A nanobody against a halobacterial output domain

A binder at this site had to cover nonpolar side chains lying among charged ones, where shutting out water can pay off at one residue and carry a cost at the next. The target was the halobacterial output domain-containing protein from Halobacteria, and the binder was a nanobody. Every structure and outcome here came from a computer model's assessment of the interface, and none was measured.

Target sequence: MATKRMGTSERIVRTVATEADSDPVELPPLYDAIDPDALDALVDRMSNGTVSFAYAGYEVTVRSDESIDLDERSMDGSASEVAVSGD

Starting nanobody: EVQLQESGGGLVQAGGSLRLSCAASGSISEFSEVGWYRQAPGKQREVVAVISTDAGPIYVDSVKGRFTISRDNAKNTVYLQMNSLKPEDTAVYYCNVYDLDGDEPEEWGKGTLVTVSS

Predicted complex (target, then binder):
Amino acid sequence: MATKRMGTSERIVRTVATEADSDPVELPPLYDAIDPDALDALVDRMSNGTVSFAYAGYEVTVRSDESIDLDERSMDGSASEVAVSGD
Amino acid sequence: EVQLQESGGGLVQAGGSLRLSCAASGSISEFSEVGWYRQAPGKQREVVAVISTDAGPIYVDSVKGRFTISRDNAKNTVYLQMNSLKPEDTAVYYCNVYDLDGDEPEEWGKGTLVTVSS
Repeated sequence: MATKRMGTSERIVRTVATEADSDPVELPPLYDAIDPDALDALVDRMSNGTVSFAYAGYEVTVRSDESIDLDERSMDGSASEVAVSGD
Repeated sequence: EVQLQESGGGLVQAGGSLRLSCAASGSISEFSEVGWYRQAPGKQREVVAVISTDAGPIYVDSVKGRFTISRDNAKNTVYLQMNSLKPEDTAVYYCNVYDLDGDEPEEWGKGTLVTVSS
């Protein structure tokens, strides 16, 4: 399916980039935190539950419906640091 | 045509531990990924842990920190160490290849029943 080719892992990088007000190419490689291909396949097959991991200063949680939540620990220090521009 | 066979299930009290084994009939190194799956009564079979040749294992959050998947290529065996078991872990556990393209394996073993009593 076309949506699987974009994959949850690609969506994670984009979601984090948006939240951090950053260019995706400037984020750390996702594979340093988690195997993207295995993650995508696992999420695709989850009927219930979540998988979570640390990436780029966030705790990333992916749900069985492929939704992505970020935990920004004290509003993410980076976002606070750049609050002047990103606010 | 590598076959995978599960063993090690049993009845255990909550908080207890079990170690499941997944023995391969051929070289397990021919599989890039192997998954442990479980099926509770009335539920779909779902993956709980995946181990690959080149990357660290992945776990669903419901078992993360309690379950450890490991691979012994010399014994052609994948293990699932289950600690701090909860009644909701009760299920038949299966191992099989984990196809990154989303295709389900055609063949499944009998599985091994894990029952966690409160």

Numbering is sequential along each chain, with no antibody scheme applied. The target site ran from Ile34 and Asp35 in a loop, through helical Asp37, Ala38, Leu39, Ala41, Leu42 and Arg45, to another loop and a strand spanning Thr50 to Phe53. All replacements were in the nanobody, and each variant was compared with the parent, the best design up to that point.

The first variant combined Ala55 to Asn in CDR2 with Asp103 to Glu in CDR3. Ala55 had rested on target Asp35, and the backbone of Asp103 had hydrogen-bonded to target Arg45. Predicted binding was essentially unchanged, so the parent stayed. Asn55 gained a hydrogen bond to Asp35 while Glu103 only grazed Arg45, perhaps an even trade.

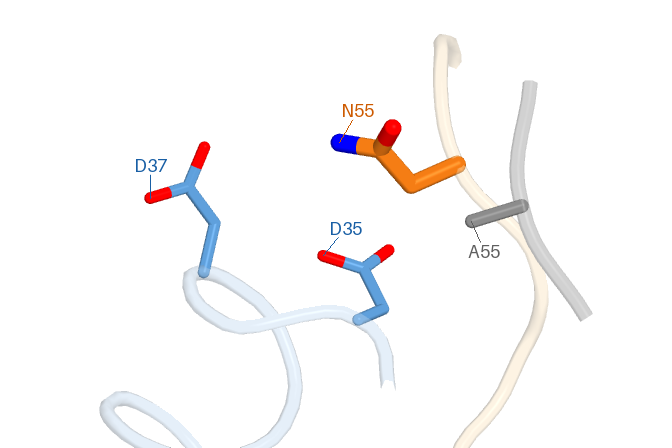
Ala55 to Asn near target Asp35 and Asp37, with the old side chain gray, the new one orange and target residues blue. Each close-up shows one of several predicted models, with close polar atoms joined by dashes; the description keeps to bonds found in a majority of the models.

Ile58 to Trp in CDR2 was paired with Leu100 to Met in CDR3. Ile58 had sat against target Ile34, Ala38, Leu39 and Leu42, and Leu100 against target Asp37 and Ala38. The result was a large predicted loss. The model could not place the variant reliably, though an indole may simply have been too bulky for that nonpolar patch.

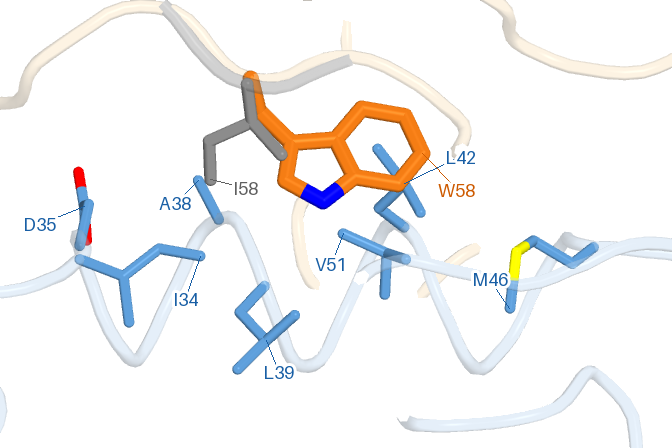
Ile58 to Trp, laid onto the parent's pose, near target Ile34, Ala38, Leu39 and Leu42.

Ile58 to Arg came with Tyr98 to Asn, Asp99 to Leu and Leu100 to Phe. Besides the contacts of Ile58 and Leu100, this involved Tyr98, which lay against target Ala41, Leu42 and Arg45, and Asp99, whose backbone bonded to Arg45. The variant ranked far worse and had no dependable pose. Burying a charge among nonpolar residues was one plausible cause, but the CDR3 replacements could also have contributed.

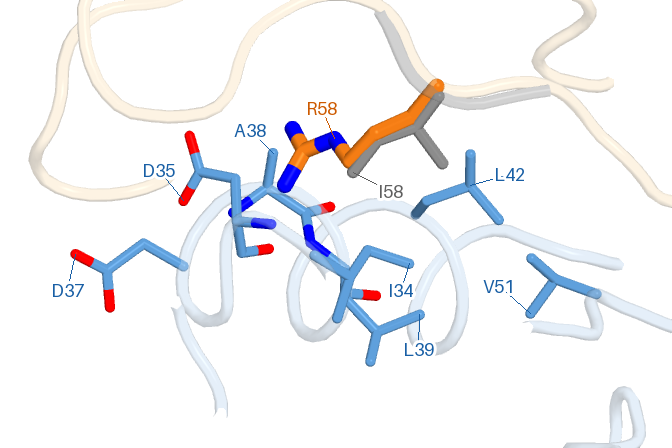
Ile58 to Arg, laid onto the parent's pose, near target Ile34, Ala38, Leu39 and Leu42.

Tyr59 to Lys changed a CDR2 residue that only brushed target Val51, and Asp103 to Glu again changed one bonded to target Arg45. Predicted binding was much weaker, and the binding geometry was uncertain. Since Glu103 had been tolerated earlier, suspicion fell on Lys59, although the tyrosine's slight contact did not explain such a loss.

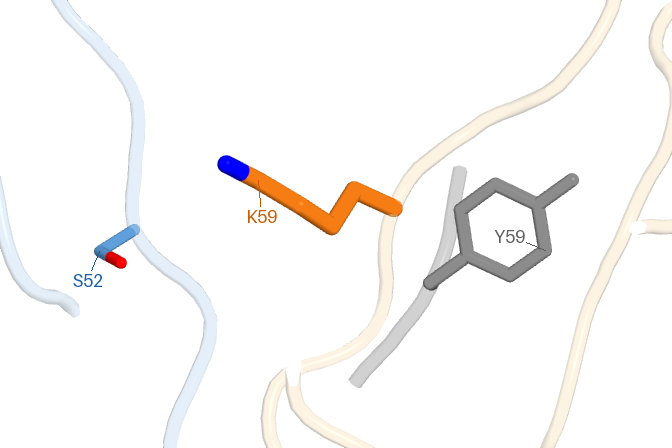
Tyr59 to Lys, laid onto the parent's pose, near target Ser52.

Glu33 to Phe in CDR1 was combined with Ile58 to Val. Glu33 had held its negative charge close to target Asp35, while Ile58 covered the nonpolar patch. The pair was predicted to strengthen binding greatly and became the parent. Phe33 lay across target Asp37, Ala38 and Ala41, and Val58 kept the isoleucine's partners. Nanobody Val47 gained contact with target Arg45 and Met46, and nanobody Val50 with Ala38, although Tyr98 and Asp61 lost hydrogen bonds to the target backbone. Relief of charge repulsion and a closer nonpolar fit may both have helped.

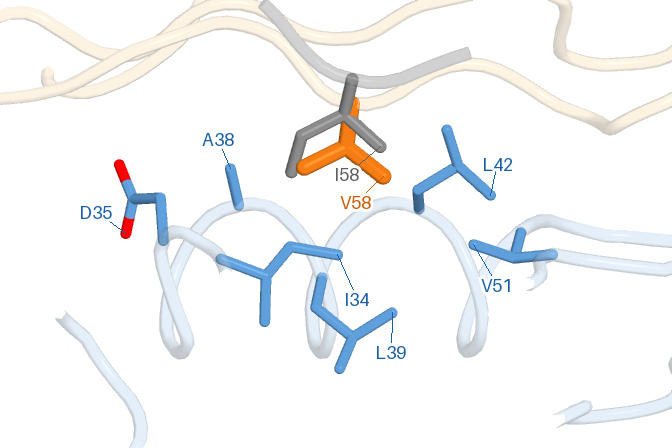
Ile58 to Val near target Ile34, Ala38, Leu39 and Leu42.

Phe33 to Lys replaced that ring on the target helix, and Ala55 to Arg replaced the methyl group beside target Asp35. The variant ranked about level and was not kept. Lys33 still touched target Asp37 and Ala41, and Arg55 reached target Tyr31 and Asp35. Positive charge near the aspartates may have offset the missing ring, though no salt bridge appeared.

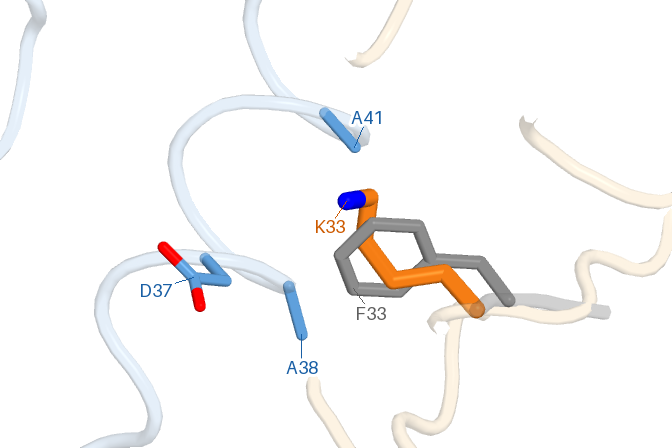
Phe33 to Lys near target Asp37, Ala38 and Ala41.

Pro57 to Ala altered a CDR2 residue with no lasting target contact, while Tyr98 to Phe took the hydroxyl off a ring lying against target Ala41 and Arg45. This brought a predicted gain, and both were carried forward. Phe98 kept those partners and Ala57 remained off the target. The hydroxyl may have been dispensable, or the loop may have relaxed without proline, but the contacts did not settle which.

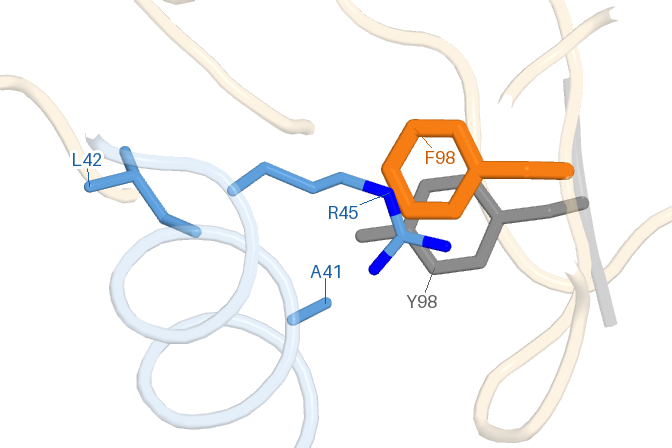
Tyr98 to Phe near target Ala41, Leu42 and Arg45.

Tyr59 to Val and Leu100 to Ile followed. Tyr59 had been skimming target Leu42 and Val51, and Leu100 touching target Asp37. Predicted binding held steady, leaving the parent in place. Both new residues made the same contacts as the old, suggesting that position 59 did not strictly need a ring.

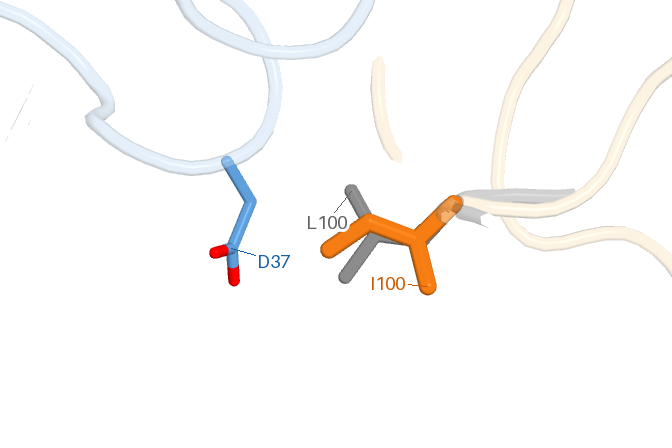
Leu100 to Ile beside target Asp37.

Ser52 to Thr and Asp54 to Ser both fell in CDR2. Nanobody Ser52 had hydrogen-bonded to target Asp35, whereas Asp54 had no regular partner. The score showed no real difference, and neither was retained. Thr52 traded the bond for contact with target Ala38, which Phe33 lost, and Ser54 grazed Asp35. These shifts may have cancelled out.

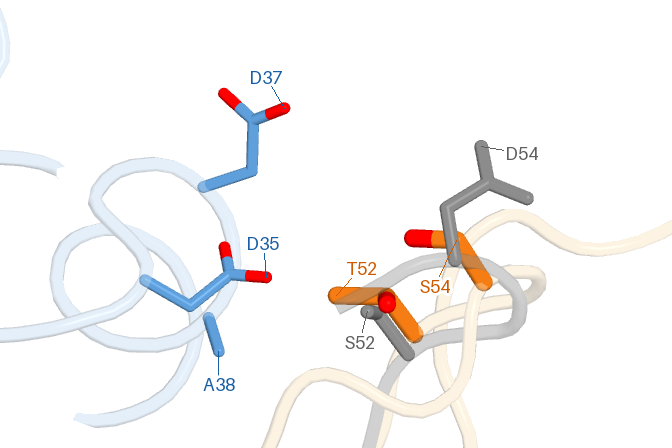
Ser52 to Thr and Asp54 to Ser near target Asp35, Asp37 and Ala38.

Phe33 to Trp and Phe98 to Trp enlarged the ring on target Asp37, Ala38 and Ala41 and the ring on target Ala41 and Arg45. The variant was inferior by the score. Trp33 kept its partners, but Trp98 touched only Arg45, so the larger ring may have fitted less well beside Ala41.

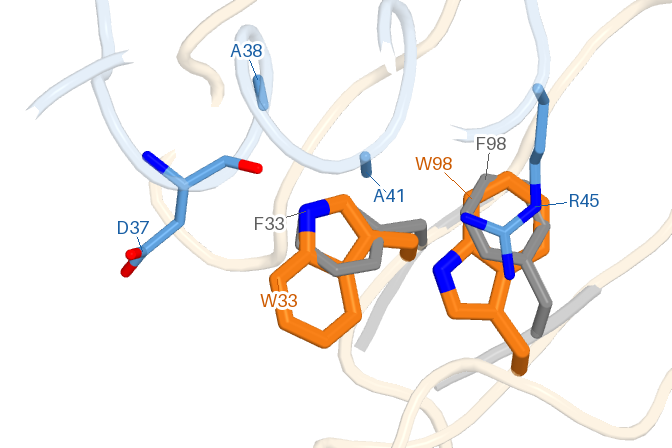
Phe33 to Trp and Phe98 to Trp near target Asp37, Ala38, Ala41 and Arg45.

Another variant carried Val58 to Arg, Tyr59 to Met, Phe98 to Leu and Asp101 to Glu. Val58 had occupied the target's nonpolar patch with Tyr59 at its edge, Phe98 had met target Ala41 and Arg45, and Asp101 had stayed clear. A large predicted loss followed, with no trustworthy pose. Arginine at the patch was again suspect, but again not tested alone.

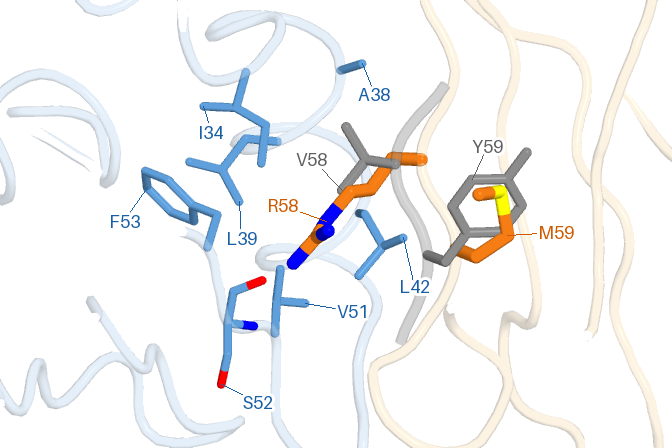
Val58 to Arg and Tyr59 to Met, laid onto the parent's pose, near target Ile34, Leu39, Leu42 and Val51.

Phe33 to Val and Phe98 to Ser replaced both rings on the target helix, alongside Ala55 to Pro and Gly56 to Thr in CDR2. Ala55 by then had no consistent contact, and Gly56 lightly touched target Asp35 and Ala38. Predicted binding was weaker. Val33 reached only target Ala41. Thr56 hydrogen-bonded to Asp35, and Ser98 and nanobody Tyr37 to target Arg45, but these polar contacts apparently did not repay the lost nonpolar cover.

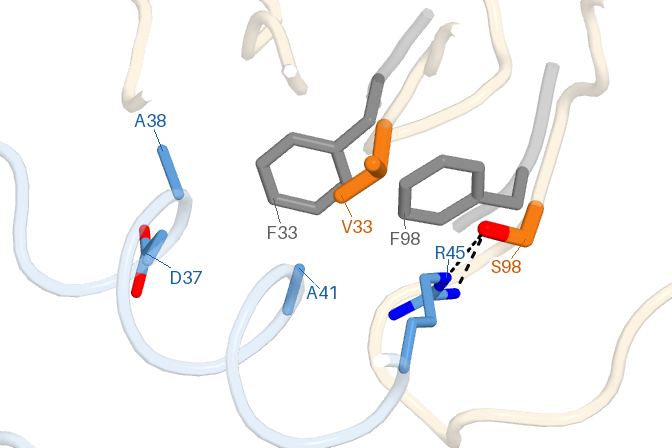
Phe33 to Val and Phe98 to Ser near target Asp37, Ala38, Ala41 and Arg45.

Val58 to Ala and Leu100 to Ser shortened the side chains on the nonpolar patch and on target Asp37, respectively. The ranking scarcely moved, and the parent was retained. Ala58 kept target Ala38 and Leu42, while Ser100 only brushed target Arg45. Nanobody Val47 gained contact with Leu42, possibly compensating for contacts lost here and elsewhere.

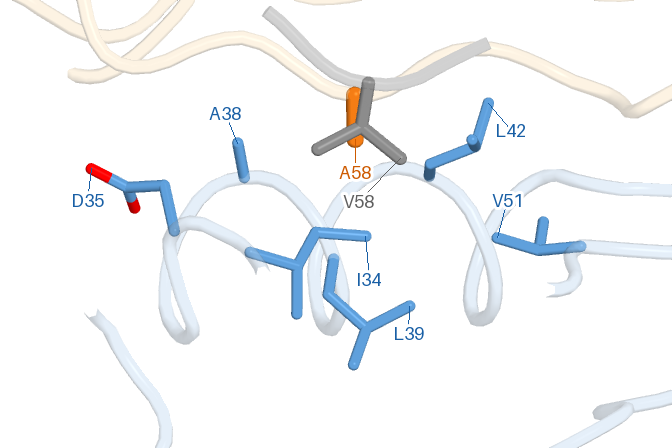
Val58 to Ala near target Ile34, Ala38, Leu39 and Leu42.

Ser32 to Asp in CDR1 and Pro105 to Asp in CDR3 were joined by Ser52 to Thr and Leu100 to Ser. Ser32 and Pro105 had been off the target, nanobody Ser52 had bonded to target Asp35, and Leu100 had touched target Asp37. The variant was superior by the score and became the parent. Only Thr52 made a lasting contact, with target Ala38. Thr52 and Ser100 had each appeared before without a gain, so the aspartates or the combination may have mattered, for reasons the contacts did not reveal.

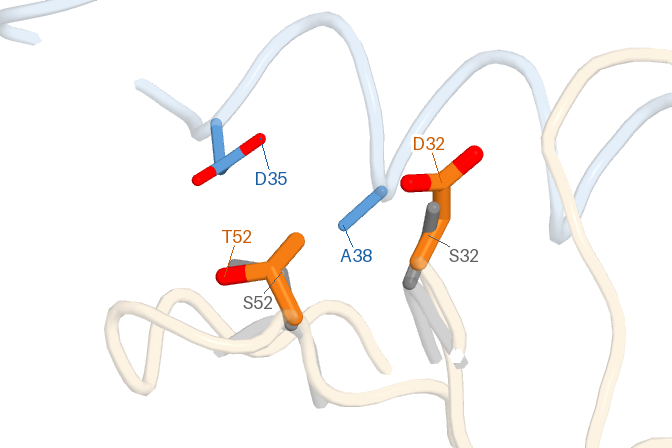
Ser52 to Thr and Ser32 to Asp, with target Asp35 and Ala38.

Phe33 to Tyr and Tyr59 to Thr were tried with Gly102 to Asp and Asp103 to Glu in CDR3. Phe33 had spanned target Asp37, Ala38 and Ala41, and Tyr59 had skimmed target Leu42 and Val51. The Gly102 backbone had bonded to target Arg45, which Asp103 grazed. The set was predicted to weaken binding. Tyr33 retained only Ala41, nanobody Val50 lost Ala38, and both CDR3 residues left Arg45, though nanobody Tyr37 bonded to it. Thinner cover of the helix was a likely contributor.

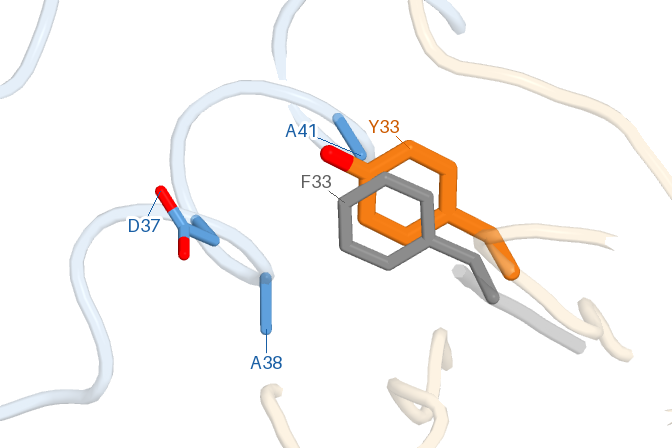
Phe33 to Tyr near target Asp37, Ala38 and Ala41.

Phe33 to Trp, Val58 to Ile, Tyr59 to Met and Asp99 to Tyr came together. Phe33 had lain on the target helix, Val58 on the patch and Tyr59 at its rim, while Asp99 had lightly touched target Arg45. The variant ranked far worse. Ile58 and Met59 kept the old contacts, but Trp33 held only target Ala41 and Tyr99 held nothing. Phe98 and Gly102 also lost their target contacts, suggesting that CDR3 had been displaced.

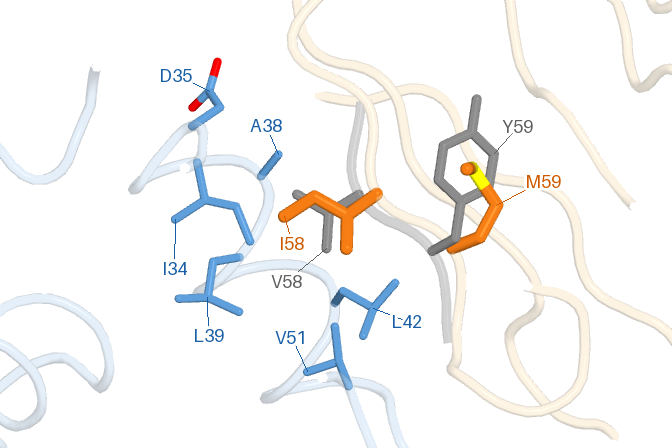
Val58 to Ile and Tyr59 to Met near target Ile34, Leu39, Leu42 and Val51.

Phe33 to Ser, Tyr59 to Asp and Phe98 to Leu accompanied Glu104 to Arg in CDR3. The phenylalanines had covered the target helix, Tyr59 had edged the patch, and Glu104 had formed a salt bridge with target Arg45. Predicted binding was far weaker, and the model found no convincing placement. Losing both rings and setting a positive charge against Arg45 could each have hurt.

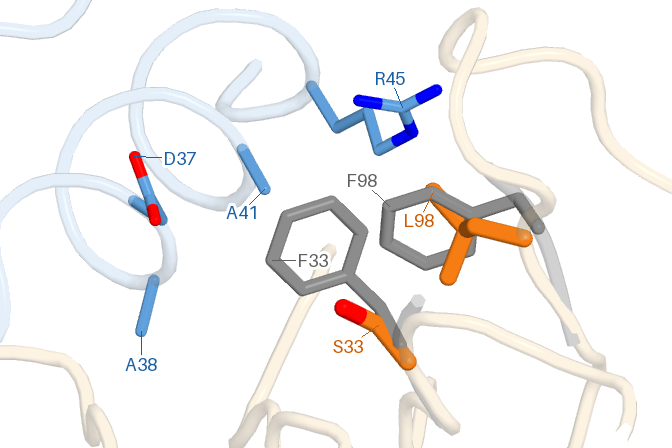
Phe33 to Ser and Phe98 to Leu, laid onto the parent's pose, near target Asp37, Ala38, Ala41 and Arg45.

Gly56 to Tyr added a ring where glycine had brushed target Asp35 and Ala38, and Phe98 to Ile removed the one against target Ala41 and Arg45. The outcome was a predicted loss. Tyr56 reached target Tyr31 and Asp35, but Ile98 touched only Arg45. As with Trp98 and Ser98, leaving Ala41 may have been costly.

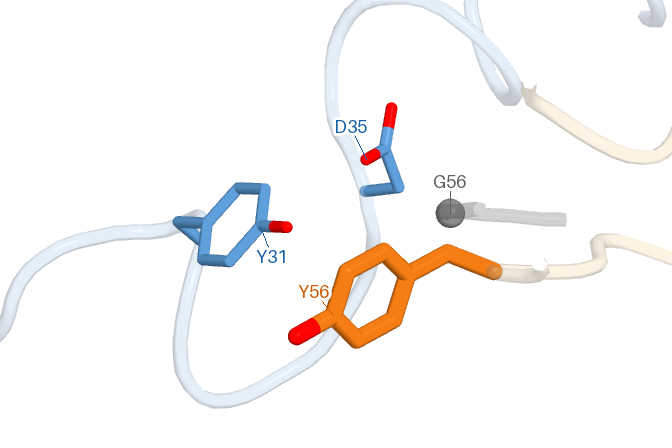
Gly56 to Tyr near target Tyr31 and Asp35.

The best design overall differed from the start by Asp32, Phe33, Thr52, Ala57, Val58, Phe98, Ser100 and Asp105. It ranked far better than the starting nanobody, and its interface was modelled with confidence.

Final nanobody: EVQLQESGGGLVQAGGSLRLSCAASGSISEFDFVGWYRQAPGKQREVVAVITTDAGAVYVDSVKGRFTISRDNAKNTVYLQMNSLKPEDTAVYYCNVFDSDGDEDEEWGKGTLVTVSS

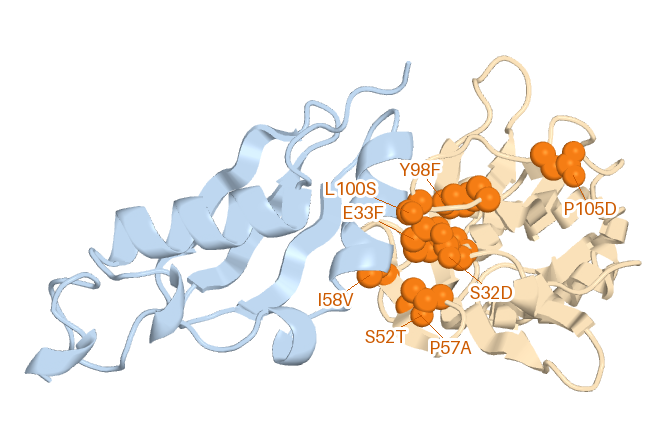
The final complex, with the target pale blue, the nanobody pale orange and side chains that differ from the start as orange spheres.

The predictions favored close nonpolar cover of the target helix. That meant phenylalanine at nanobody position 33, over target Asp37, Ala38 and Ala41, and at position 98, over target Ala41 and Arg45, although Lys33 was tolerated alongside Arg55. Position 58 suited a small aliphatic residue such as valine against target Ile34, Ala38, Leu39 and Leu42, supported by nanobody Val47, Val50, Thr52 and Val60. Polar groups held the edges: nanobody Asp61 hydrogen-bonded to target Thr50 and Ser52, nanobody Lys64 to the backbone of that serine, and nanobody Glu104 and the Gly102 backbone engaged target Arg45. Position 100 accepted several side chains.

The predictions argued against tryptophan or arginine at 58, charge at 59, an acid at 33, and trading Phe98 for tryptophan or a nonaromatic residue. Reversing the charge at 104 also looked risky. Because every variant carried more than one replacement, these preferences remained inferences from combinations.